# A minibinder against Squamosa promoter-binding protein 15

The starting design was a 64-residue minibinder that laid an N-terminal loop and two helices against Squamosa promoter-binding protein 15 from Streptomyces adustus.

Target sequence: MSWVANVMISVDMADNASVKTLSEWLRTEAPRRTQPEARGVGFLNLLTSTETNQWGGWKNPECAVWAGVLNHADLDALKQRVFETPWREPNMVQLLVMDQEESFFRIWMIRGNELRQFAPLQPNEEDEGFFEDAGFYLNG

Starting binder sequence: GEEPLIKFSELTEEEQERVIRNFLIFMAALRAYFIETGEMTEEEADVFFAEQYRRFRRYIRENR

Modelled complex:
């Protein structure tokens, strides 16, 4: 049985090369969570390619978005590698993770000299119209 | 551990917009992935992702 984490990273367009390097590290070097002698946990694909626009519509996104499914990833190692990457625009970096063992996601952002977690969401009933009221909704 | 979480209100307006946008992208990508791999039916995905939207809305509201 695989232990998986769904991962997305959003970066400035100028940092696509750095994500390619991160993706190769994930493929060949990243440590496995429970098998430290094994290397490689997955890779990332660019979601915001002009050739394949998964958002729909006619405009390109202002940031580059990459995603992948990682198998047995040591998430602390992933976070450390993201922090150590010499991003051209570190303030644009957002790492989003949904671990198979959790029913919700986490967001990590670079703040000064550290990678910090964005607060996790709490499982409670909500006002169903909140996103509409904030002008935030999906196109039909 | 001891490190405080980033609050939504600590973000600039531009950062807030990016967080919301990236959340939506992530949810859409996950939904497509779970359906494509057969992990969820469309009905199951609707329930699961409505909960994720609800959680995200609550966090933003409480951390304004």
């Amino acid at each position: 049985m695989s232990w998986v984490a769904n991962v997305m990273i959003s970066v400035d367009m100028a940092d696509n090369a750095s994500v390619k390097t991160l993706s190769e590290w994930l493929r060949t070097e990243a440590p496995r969570r429970t098998q430290p002698e094994a290397r490689g946990v997955g890779f990332l694909n660019l979601l915001t390619s002009t050739e394949t626009n998964q958002w729909g519509g006619w405009k390109n996104p202002e940031c580059a978005v990459w995603a992948g499914v990682l198998n047995h990833a040591d998430l602390d190692a992933l976070k450390q590698r993201v922090f150590e990457t010499p991003w051209r625009e570190p303030n644009m970096v957002q790492l989003l993770v949904m671990d198979q063992e959790e029913s919700f996601f986490r967001i990590w952002m670079i703040r000064g000299n550290e990678l910090r977690q964005f607060a996790p969401l709490q499982p409670n009933e909500e006002d169903e119209g909140f996103f509409e009221d904030a002008g935030f909704y999906l196109n039909g | 551990g001891e490190e405080p979480l980033i609050k939504f209100s600590e973000l600039t307006e531009e950062e807030q917009e990016r967080v919301i946008r990236n959340f939506l992208i992530f949810m859409a990508a996950l939904r497509a992935y779970f359906i494509e791999t057969g992990e969820m039916t469309e009905e199951e995905a609707d329930v699961f992702f409505a909960e994720q939207y609800r959680r995200f809305r609550r966090y933003i509201r409480e951390n304004r």

The binder's loop ran beside a target strand, with Ile6 making backbone hydrogen bonds to the target's Gln117 and Ala119. The first helix crossed the target's sheet, where binder Glu15 formed a salt bridge with Arg111, Asn22 hydrogen-bonded to Ser10 and Gln94, and Phe26 rested on a patch that included Met8, Leu96 and Met98. The second helix lay mostly against target loops.

All structures and outcomes here were computed, and none was confirmed by experiment. Every swap was made in the binder, on the best design so far.

## Glu3 to Asp

The Glu3 to Asp mutant was predicted to bind far less avidly than the starting design and was dropped. Glu3 had sat near the like-charged target Glu114, whereas Asp3 formed a salt bridge with target Lys79 and a hydrogen bond to Trp108. Binder Pro4 traded its backbone bond to target Arg116 for one to Gln117. These seemingly favorable contacts did not explain the loss.

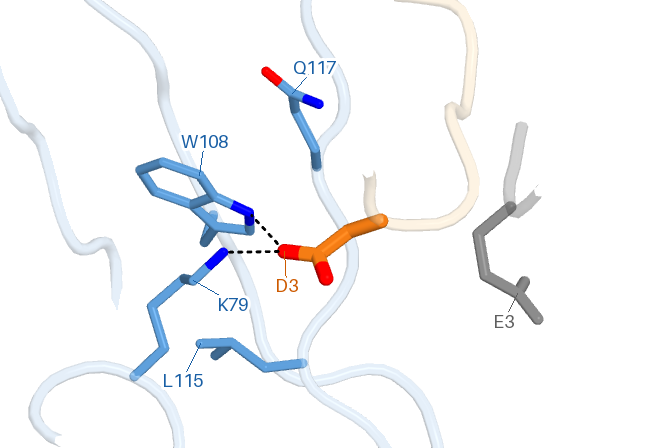
Glu3 to Asp, with the old binder laid onto the new pose, showing the old side chain in gray, the new in orange, and target Lys79, Trp108 and Gln117 in blue. Here and below, any dashes link polar atoms that lie close in one sampled model; some don't hold up in repeat predictions, and the text doesn't count them.

## Glu15 to Ile

The modelled affinity of the Glu15 to Ile mutant came out far behind that of the starting design, which was retained. The mutant could not be placed reliably on the target, plausibly because isoleucine cannot replace the salt bridge to target Arg111.

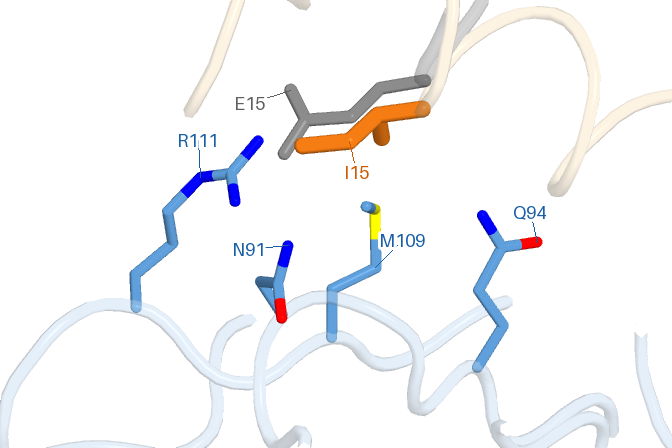
Glu15 to Ile, laid onto the earlier pose, with target Asn91, Gln94, Met109 and Arg111.

## Leu30 to Thr

Predicted affinity for the Leu30 to Thr mutant went up, and the swap was carried forward. Leucine had touched target Asn6 and Met98, while threonine touched only Asn6. Elsewhere, binder Val19, Phe34 and Phe48 gained contacts with target Met109, Gln100 and Ser103, respectively. A smaller, more polar residue may have suited the asparagine and let the helices settle closer.

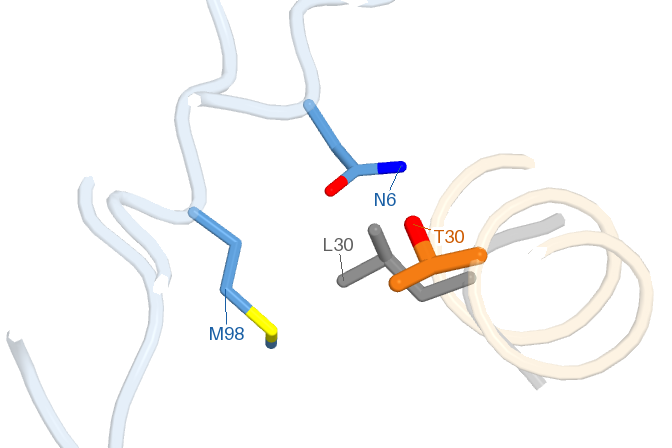
Leu30 to Thr, with target Asn6 and Met98.

## Glu15 to Arg and Val19 to Leu

With Glu15 to Arg and Val19 to Leu, the binder ranked far below the best design so far in predicted binding, and neither swap was kept. No dependable binding mode emerged. Arginine could have repelled target Arg111, and leucine could have crowded valine's place against target Met109 and Phe118, but the effects were not separable.

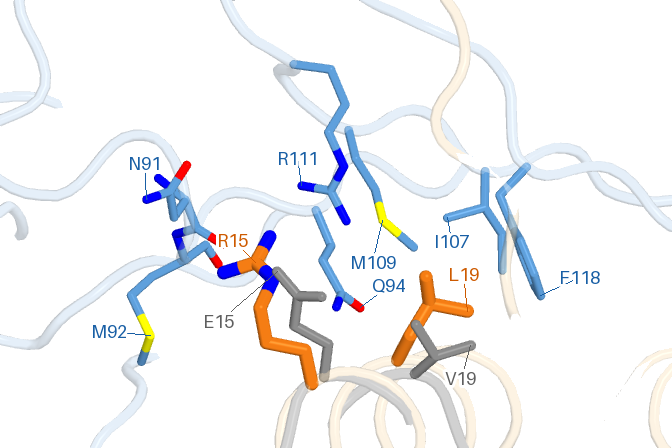
Glu15 to Arg and Val19 to Leu, laid onto the earlier pose, with target Met109, Arg111 and Phe118.

## Tyr53 to His

After Tyr53 to His, computed affinity was about the same, and the swap was not adopted. Tyrosine had only grazed target Tyr137, and histidine found no lasting partner. Binder Arg54 lost contact with target Phe131 at little apparent cost.

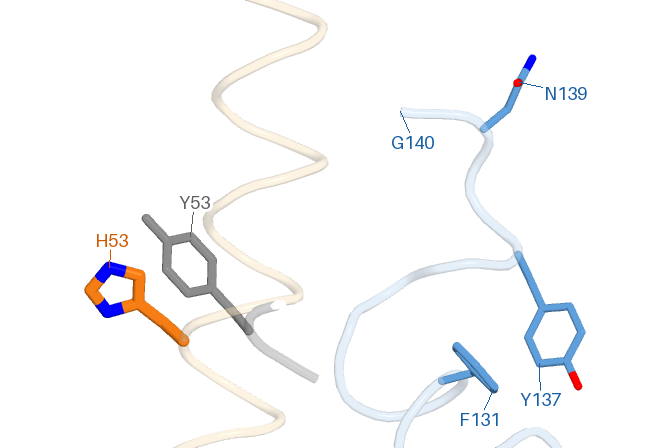
Tyr53 to His, with target Phe131, Tyr137 and Asn139.

## Lys7 to Arg

The Lys7 to Arg mutant was expected to bind about as well as the best design so far, so lysine stayed. Both residues carried the same charge and merely brushed target Phe118. Binder Arg54 again parted from target Phe131.

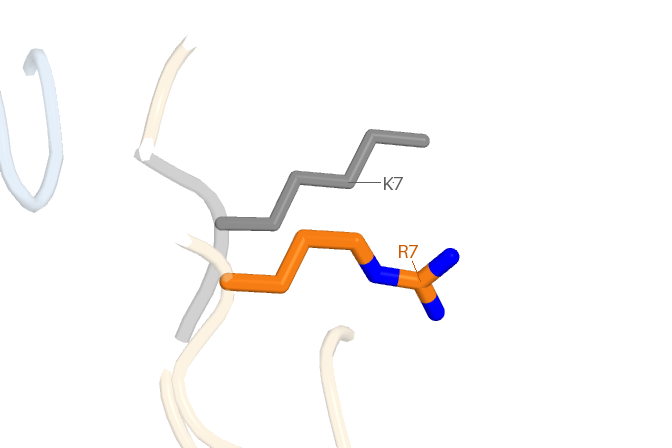
Lys7 to Arg, with no target residue near enough to be drawn.

## Glu15 to Asp and Phe34 to Tyr

The predicted affinity of the mutant combining Glu15 to Asp and Phe34 to Tyr came out ahead, and both swaps were carried forward. Asp15 preserved the salt bridge to target Arg111 with a shorter side chain. Tyr34 kept phenylalanine's contact with target Gln100 but not Met98, and binder Ile25 lost touch with target Val65. The contacts gave no clear reason for the gain, and neither swap could be credited alone.

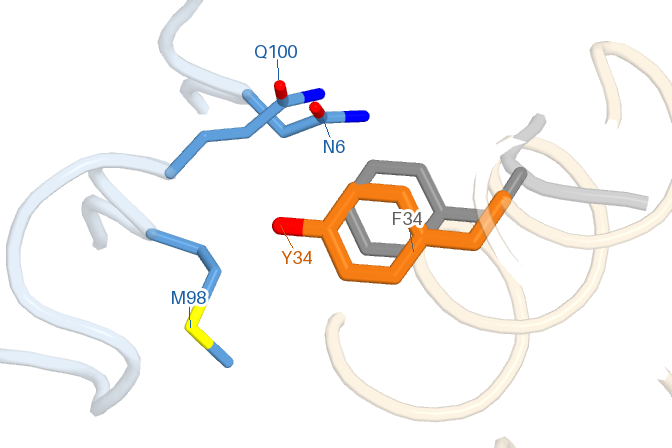
Phe34 to Tyr, with target Asn6, Met98 and Gln100.

## Asp46 to Leu

Predicted affinity for the Asp46 to Leu mutant stayed about level, and the swap was set aside. Neither residue engaged the target steadily from this second-helix position, which probably made the lost charge unimportant.

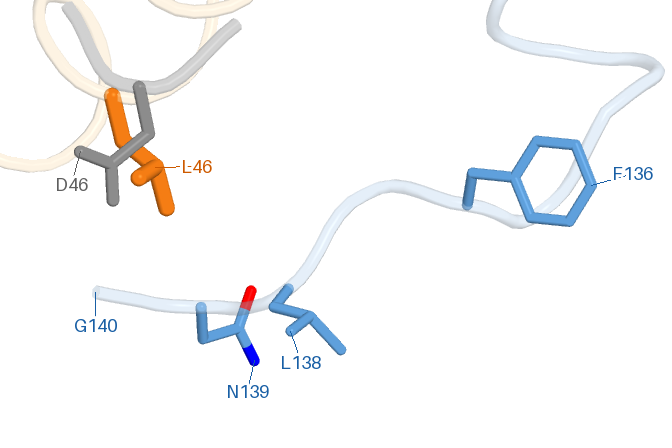
Asp46 to Leu, with target Phe136, Leu138 and Asn139.

## Phe26 to Tyr

With Phe26 to Tyr, the binder fell far below the best design so far in modelled binding, and phenylalanine was retained. Its ring had lain across target Asn6, Val7, Met8, Leu96, Val97 and Met98, whereas the mutant's placement was uncertain. Burying a hydroxyl on this largely nonpolar patch may have been costly.

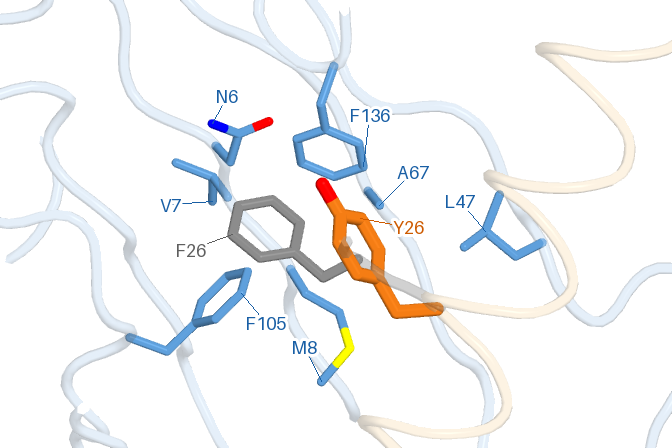
Phe26 to Tyr, with target Asn6, Val7, Met8 and Phe105.

## Asn22 to Ala

After Asn22 to Ala, computed affinity was much lower, and the mutant was discarded. Alanine still touched target Leu96 but gave up the contact with Met8 and the hydrogen bonds to Ser10 and Gln94. The binder also shifted, suggesting that those bonds had helped hold the first helix in register.

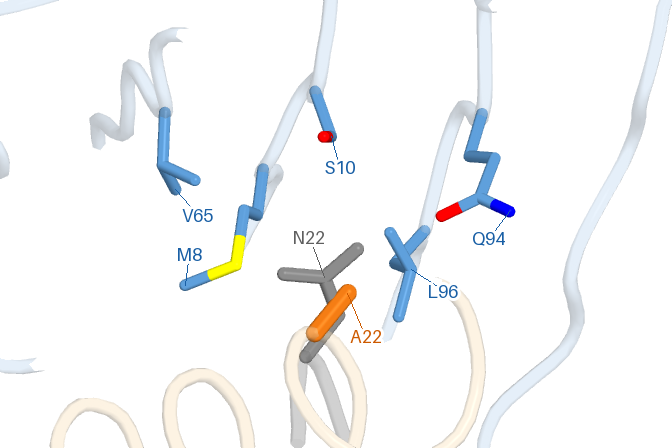
Asn22 to Ala, with target Met8, Ser10, Gln94 and Leu96.

## Tyr59 to Phe

The Tyr59 to Phe mutant was predicted to bind about as avidly as the best design so far and was not kept. Phenylalanine maintained the second helix's contacts with target Phe118 and Ala119 and added Pro120, while binder Ile6 lost target Met109. The hydroxyl appeared dispensable.

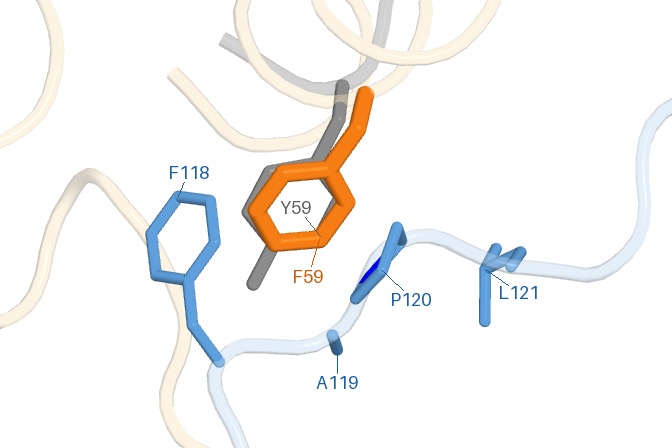
Tyr59 to Phe, with target Phe118, Ala119 and Pro120.

## Glu3 to Asp on a later background

The modelled affinity of the Glu3 to Asp mutant, now made alongside Asp15, Thr30 and Tyr34, came out ahead, and the swap was carried forward. In this background Glu3 already bonded to target Lys79 and Trp108. Asp3 kept those bonds, nestled against target Trp108 and Gln117, and added a backbone hydrogen bond to Gln117. Binder Ile6, Glu39 and Gln52 gained contacts with target Arg111, Gln100 and Phe104, respectively.

The shorter acid may have drawn in a loop that was already suitably placed. The same swap had fared far worse in the starting design, so its value evidently depended on context.

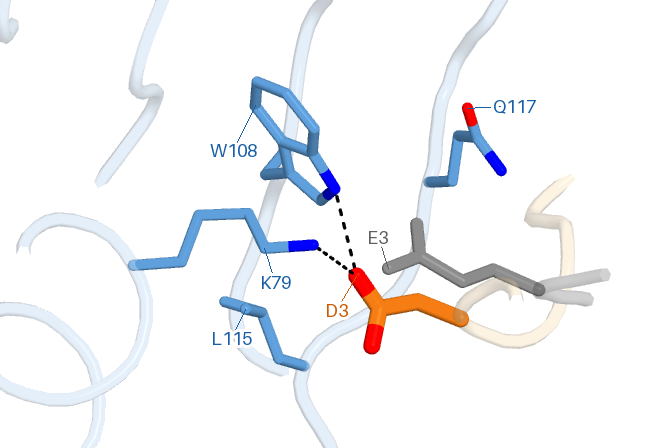
Glu3 to Asp, with target Lys79, Trp108, Leu115 and Gln117.

## Ile25 to Phe and Arg57 to Phe

Predicted affinity for the mutant with Ile25 to Phe and Arg57 to Phe hardly moved, and neither swap was adopted. Position 25 kept target Met8 and exchanged Trp55 for Leu47 and Val65, while position 57 lost target Phe136. Binder Arg18 gained a hydrogen bond to target Ser10. Gains and losses may have cancelled.

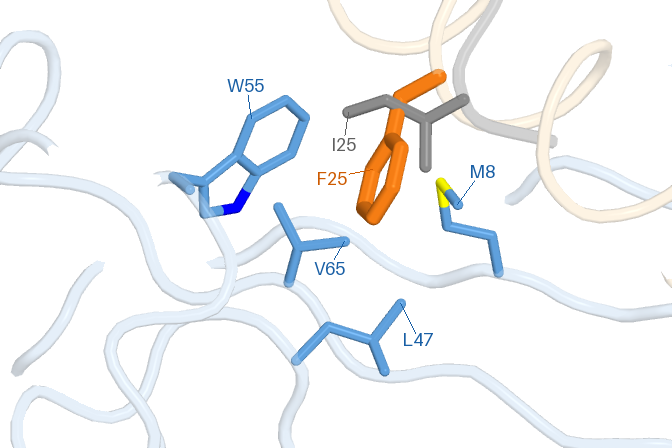
Ile25 to Phe, with target Met8, Leu47, Trp55 and Val65.

## Val19 to Asn

With Val19 to Asn, the binder ranked far below the best design so far in expected affinity, so valine stayed. It had fitted among target Gln94, Ile107, Met109 and Phe118, and the mutant had no well-defined position on the target. An amide probably paid too much for leaving water in this mostly hydrophobic site.

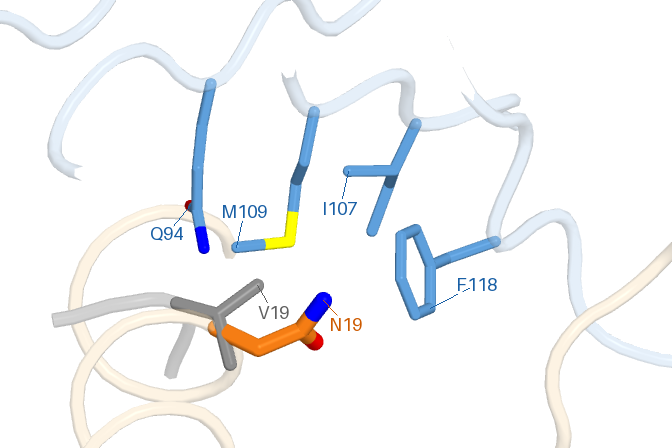
Val19 to Asn, with target Gln94, Ile107, Met109 and Phe118.

## Tyr59 to Val

After Tyr59 to Val, modelled affinity was essentially unchanged, and tyrosine was retained. Valine reached target Phe118 but no longer Ala119 or Pro120. Together with the phenylalanine mutant, this suggested that the position needed neither the hydroxyl nor the ring.

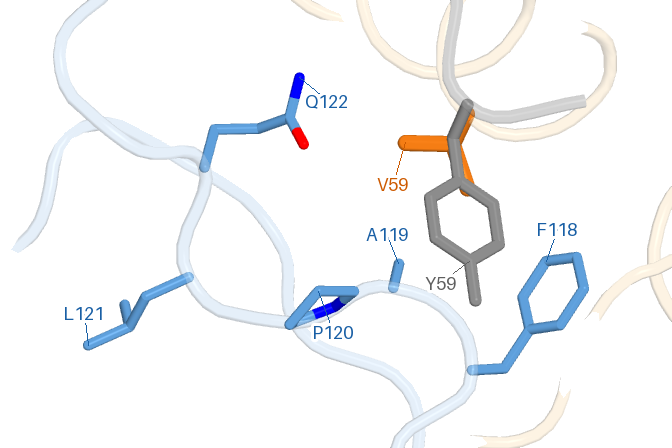
Tyr59 to Val, with target Phe118, Ala119, Pro120 and Leu121.

## Phe26 to Glu

The Phe26 to Glu mutant was predicted to bind far less avidly than the best design so far and was dropped. No trustworthy arrangement of the complex was found. The swap removed the ring that had covered target Met8, Leu96 and their neighbors, and offered a charge that this surface was presumably unable to stabilize.

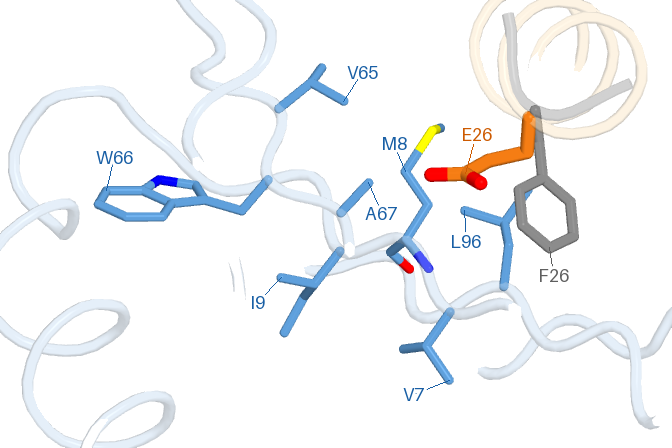
Phe26 to Glu, laid onto the earlier pose, with target Val7, Met8, Val65 and Leu96.

## Phe23 to Lys

The computed affinity of the Phe23 to Lys mutant came out far behind, and the swap was rejected. Lysine still touched target Phe105, but a flexible, charged chain was probably a poor substitute for an aromatic partner. The binder's loop also loosened, as Asp3 lost its backbone bond to target Gln117, and Pro4 and Ile6 lost contact with target Arg116 and Phe118, respectively.

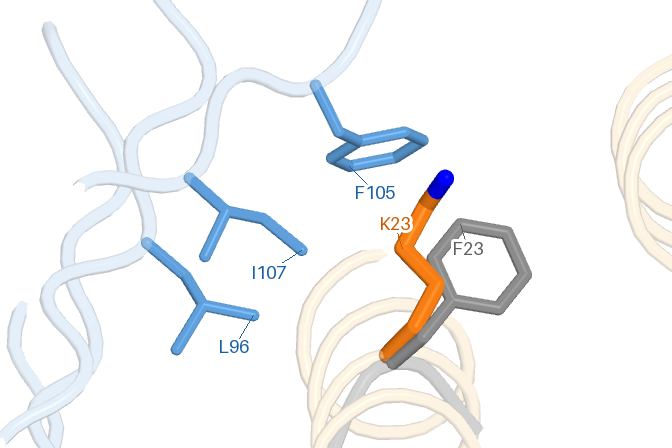
Phe23 to Lys, with target Leu96, Phe105 and Ile107.

## Leu5 to Ile

Predicted affinity for the Leu5 to Ile mutant stayed about the same, and leucine remained. Both isomers leaned on target Gln117 and made a backbone hydrogen bond to target Arg116, so the branching of this loop side chain seemed to matter little.

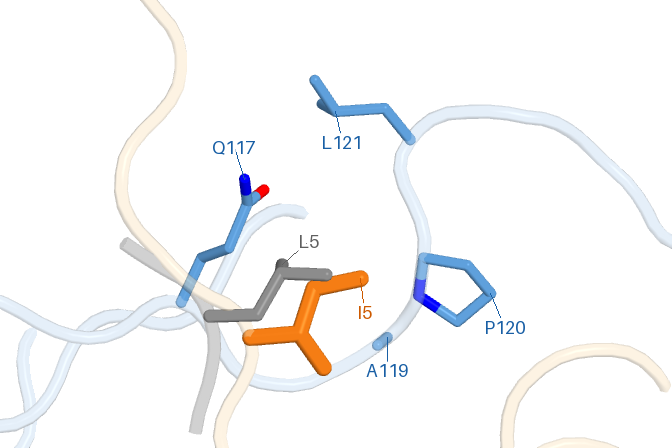
Leu5 to Ile, with target Gln117, Ala119 and Pro120.

## Phe26 to Tyr and Glu51 to Trp

With Phe26 to Tyr and Glu51 to Trp, the binder ranked far below the best design so far in predicted binding, and neither swap was kept. Tyr26 retained most of phenylalanine's contacts and hydrogen-bonded to the backbone of target Asn6 and Met98. Trp51, on the second helix, replaced a like-charge approach to target Glu126 with contacts to Phe104 and Phe130.

However, binder Asp3 lost its backbone bond to target Gln117, and binder Arg18 left target Pro61 and Cys63. The earlier single mutant made Tyr26 the likelier cause, perhaps because its new bonds did not repay burial of the hydroxyl, but Trp51 was never tested alone.

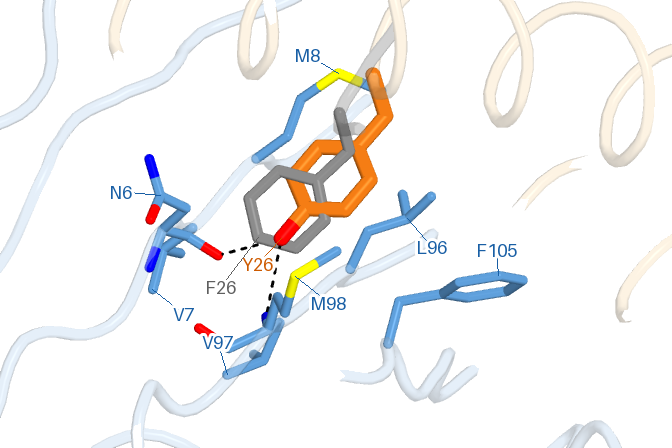
Phe26 to Tyr, with target Asn6, Met8, Leu96 and Met98.

## The final design and what the target favored

The best design overall carried Glu3 to Asp, Glu15 to Asp, Leu30 to Thr and Phe34 to Tyr. It was predicted to bind far better than the starting design, and its interface was modelled with confidence.

Final binder sequence: GEDPLIKFSELTEEDQERVIRNFLIFMAATRAYYIETGEMTEEEADVFFAEQYRRFRRYIRENR

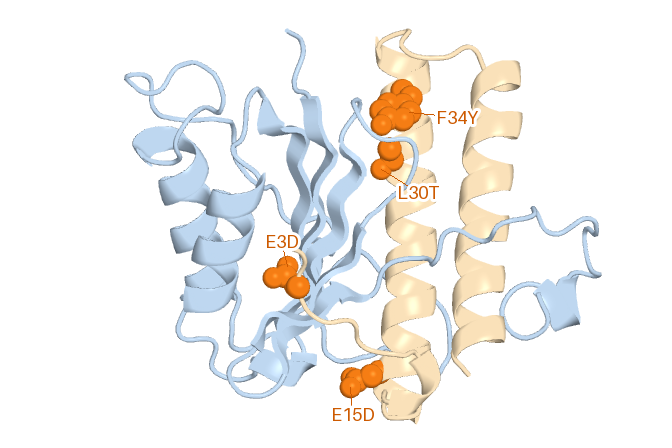
The final complex, with the target in pale blue, the binder in pale orange, and side chains that differ from the start as orange spheres.

The predictions placed most of the weight on the binder's first helix. They favored an acid at position 15 facing target Arg111, a compact hydrophobic valine at 19 against target Met109 and Phe118, and asparagine at 22 to bond with target Ser10 and Gln94. Phenylalanine was preferred at 23, beside target Phe105, and at 26, over target Met8, Leu96 and Met98. Threonine outperformed leucine at 30, while Asp15 and Tyr34 were favored as a pair.

In the binder's loop, the predictions favored backbone pairing with target Arg116 and Gln117, together with Asp3 against target Lys79 and Trp108, although aspartate helped only once the helix swaps were in place. Binder positions 5, 7, 46, 53 and 59 tolerated the swaps tried, as did 25 and 57 together.

The changes to avoid, by these predictions, were removing the acid at 15 or the amide at 22, and putting polar or charged groups at 19, 23 or 26. At position 26, that included even a single added hydroxyl.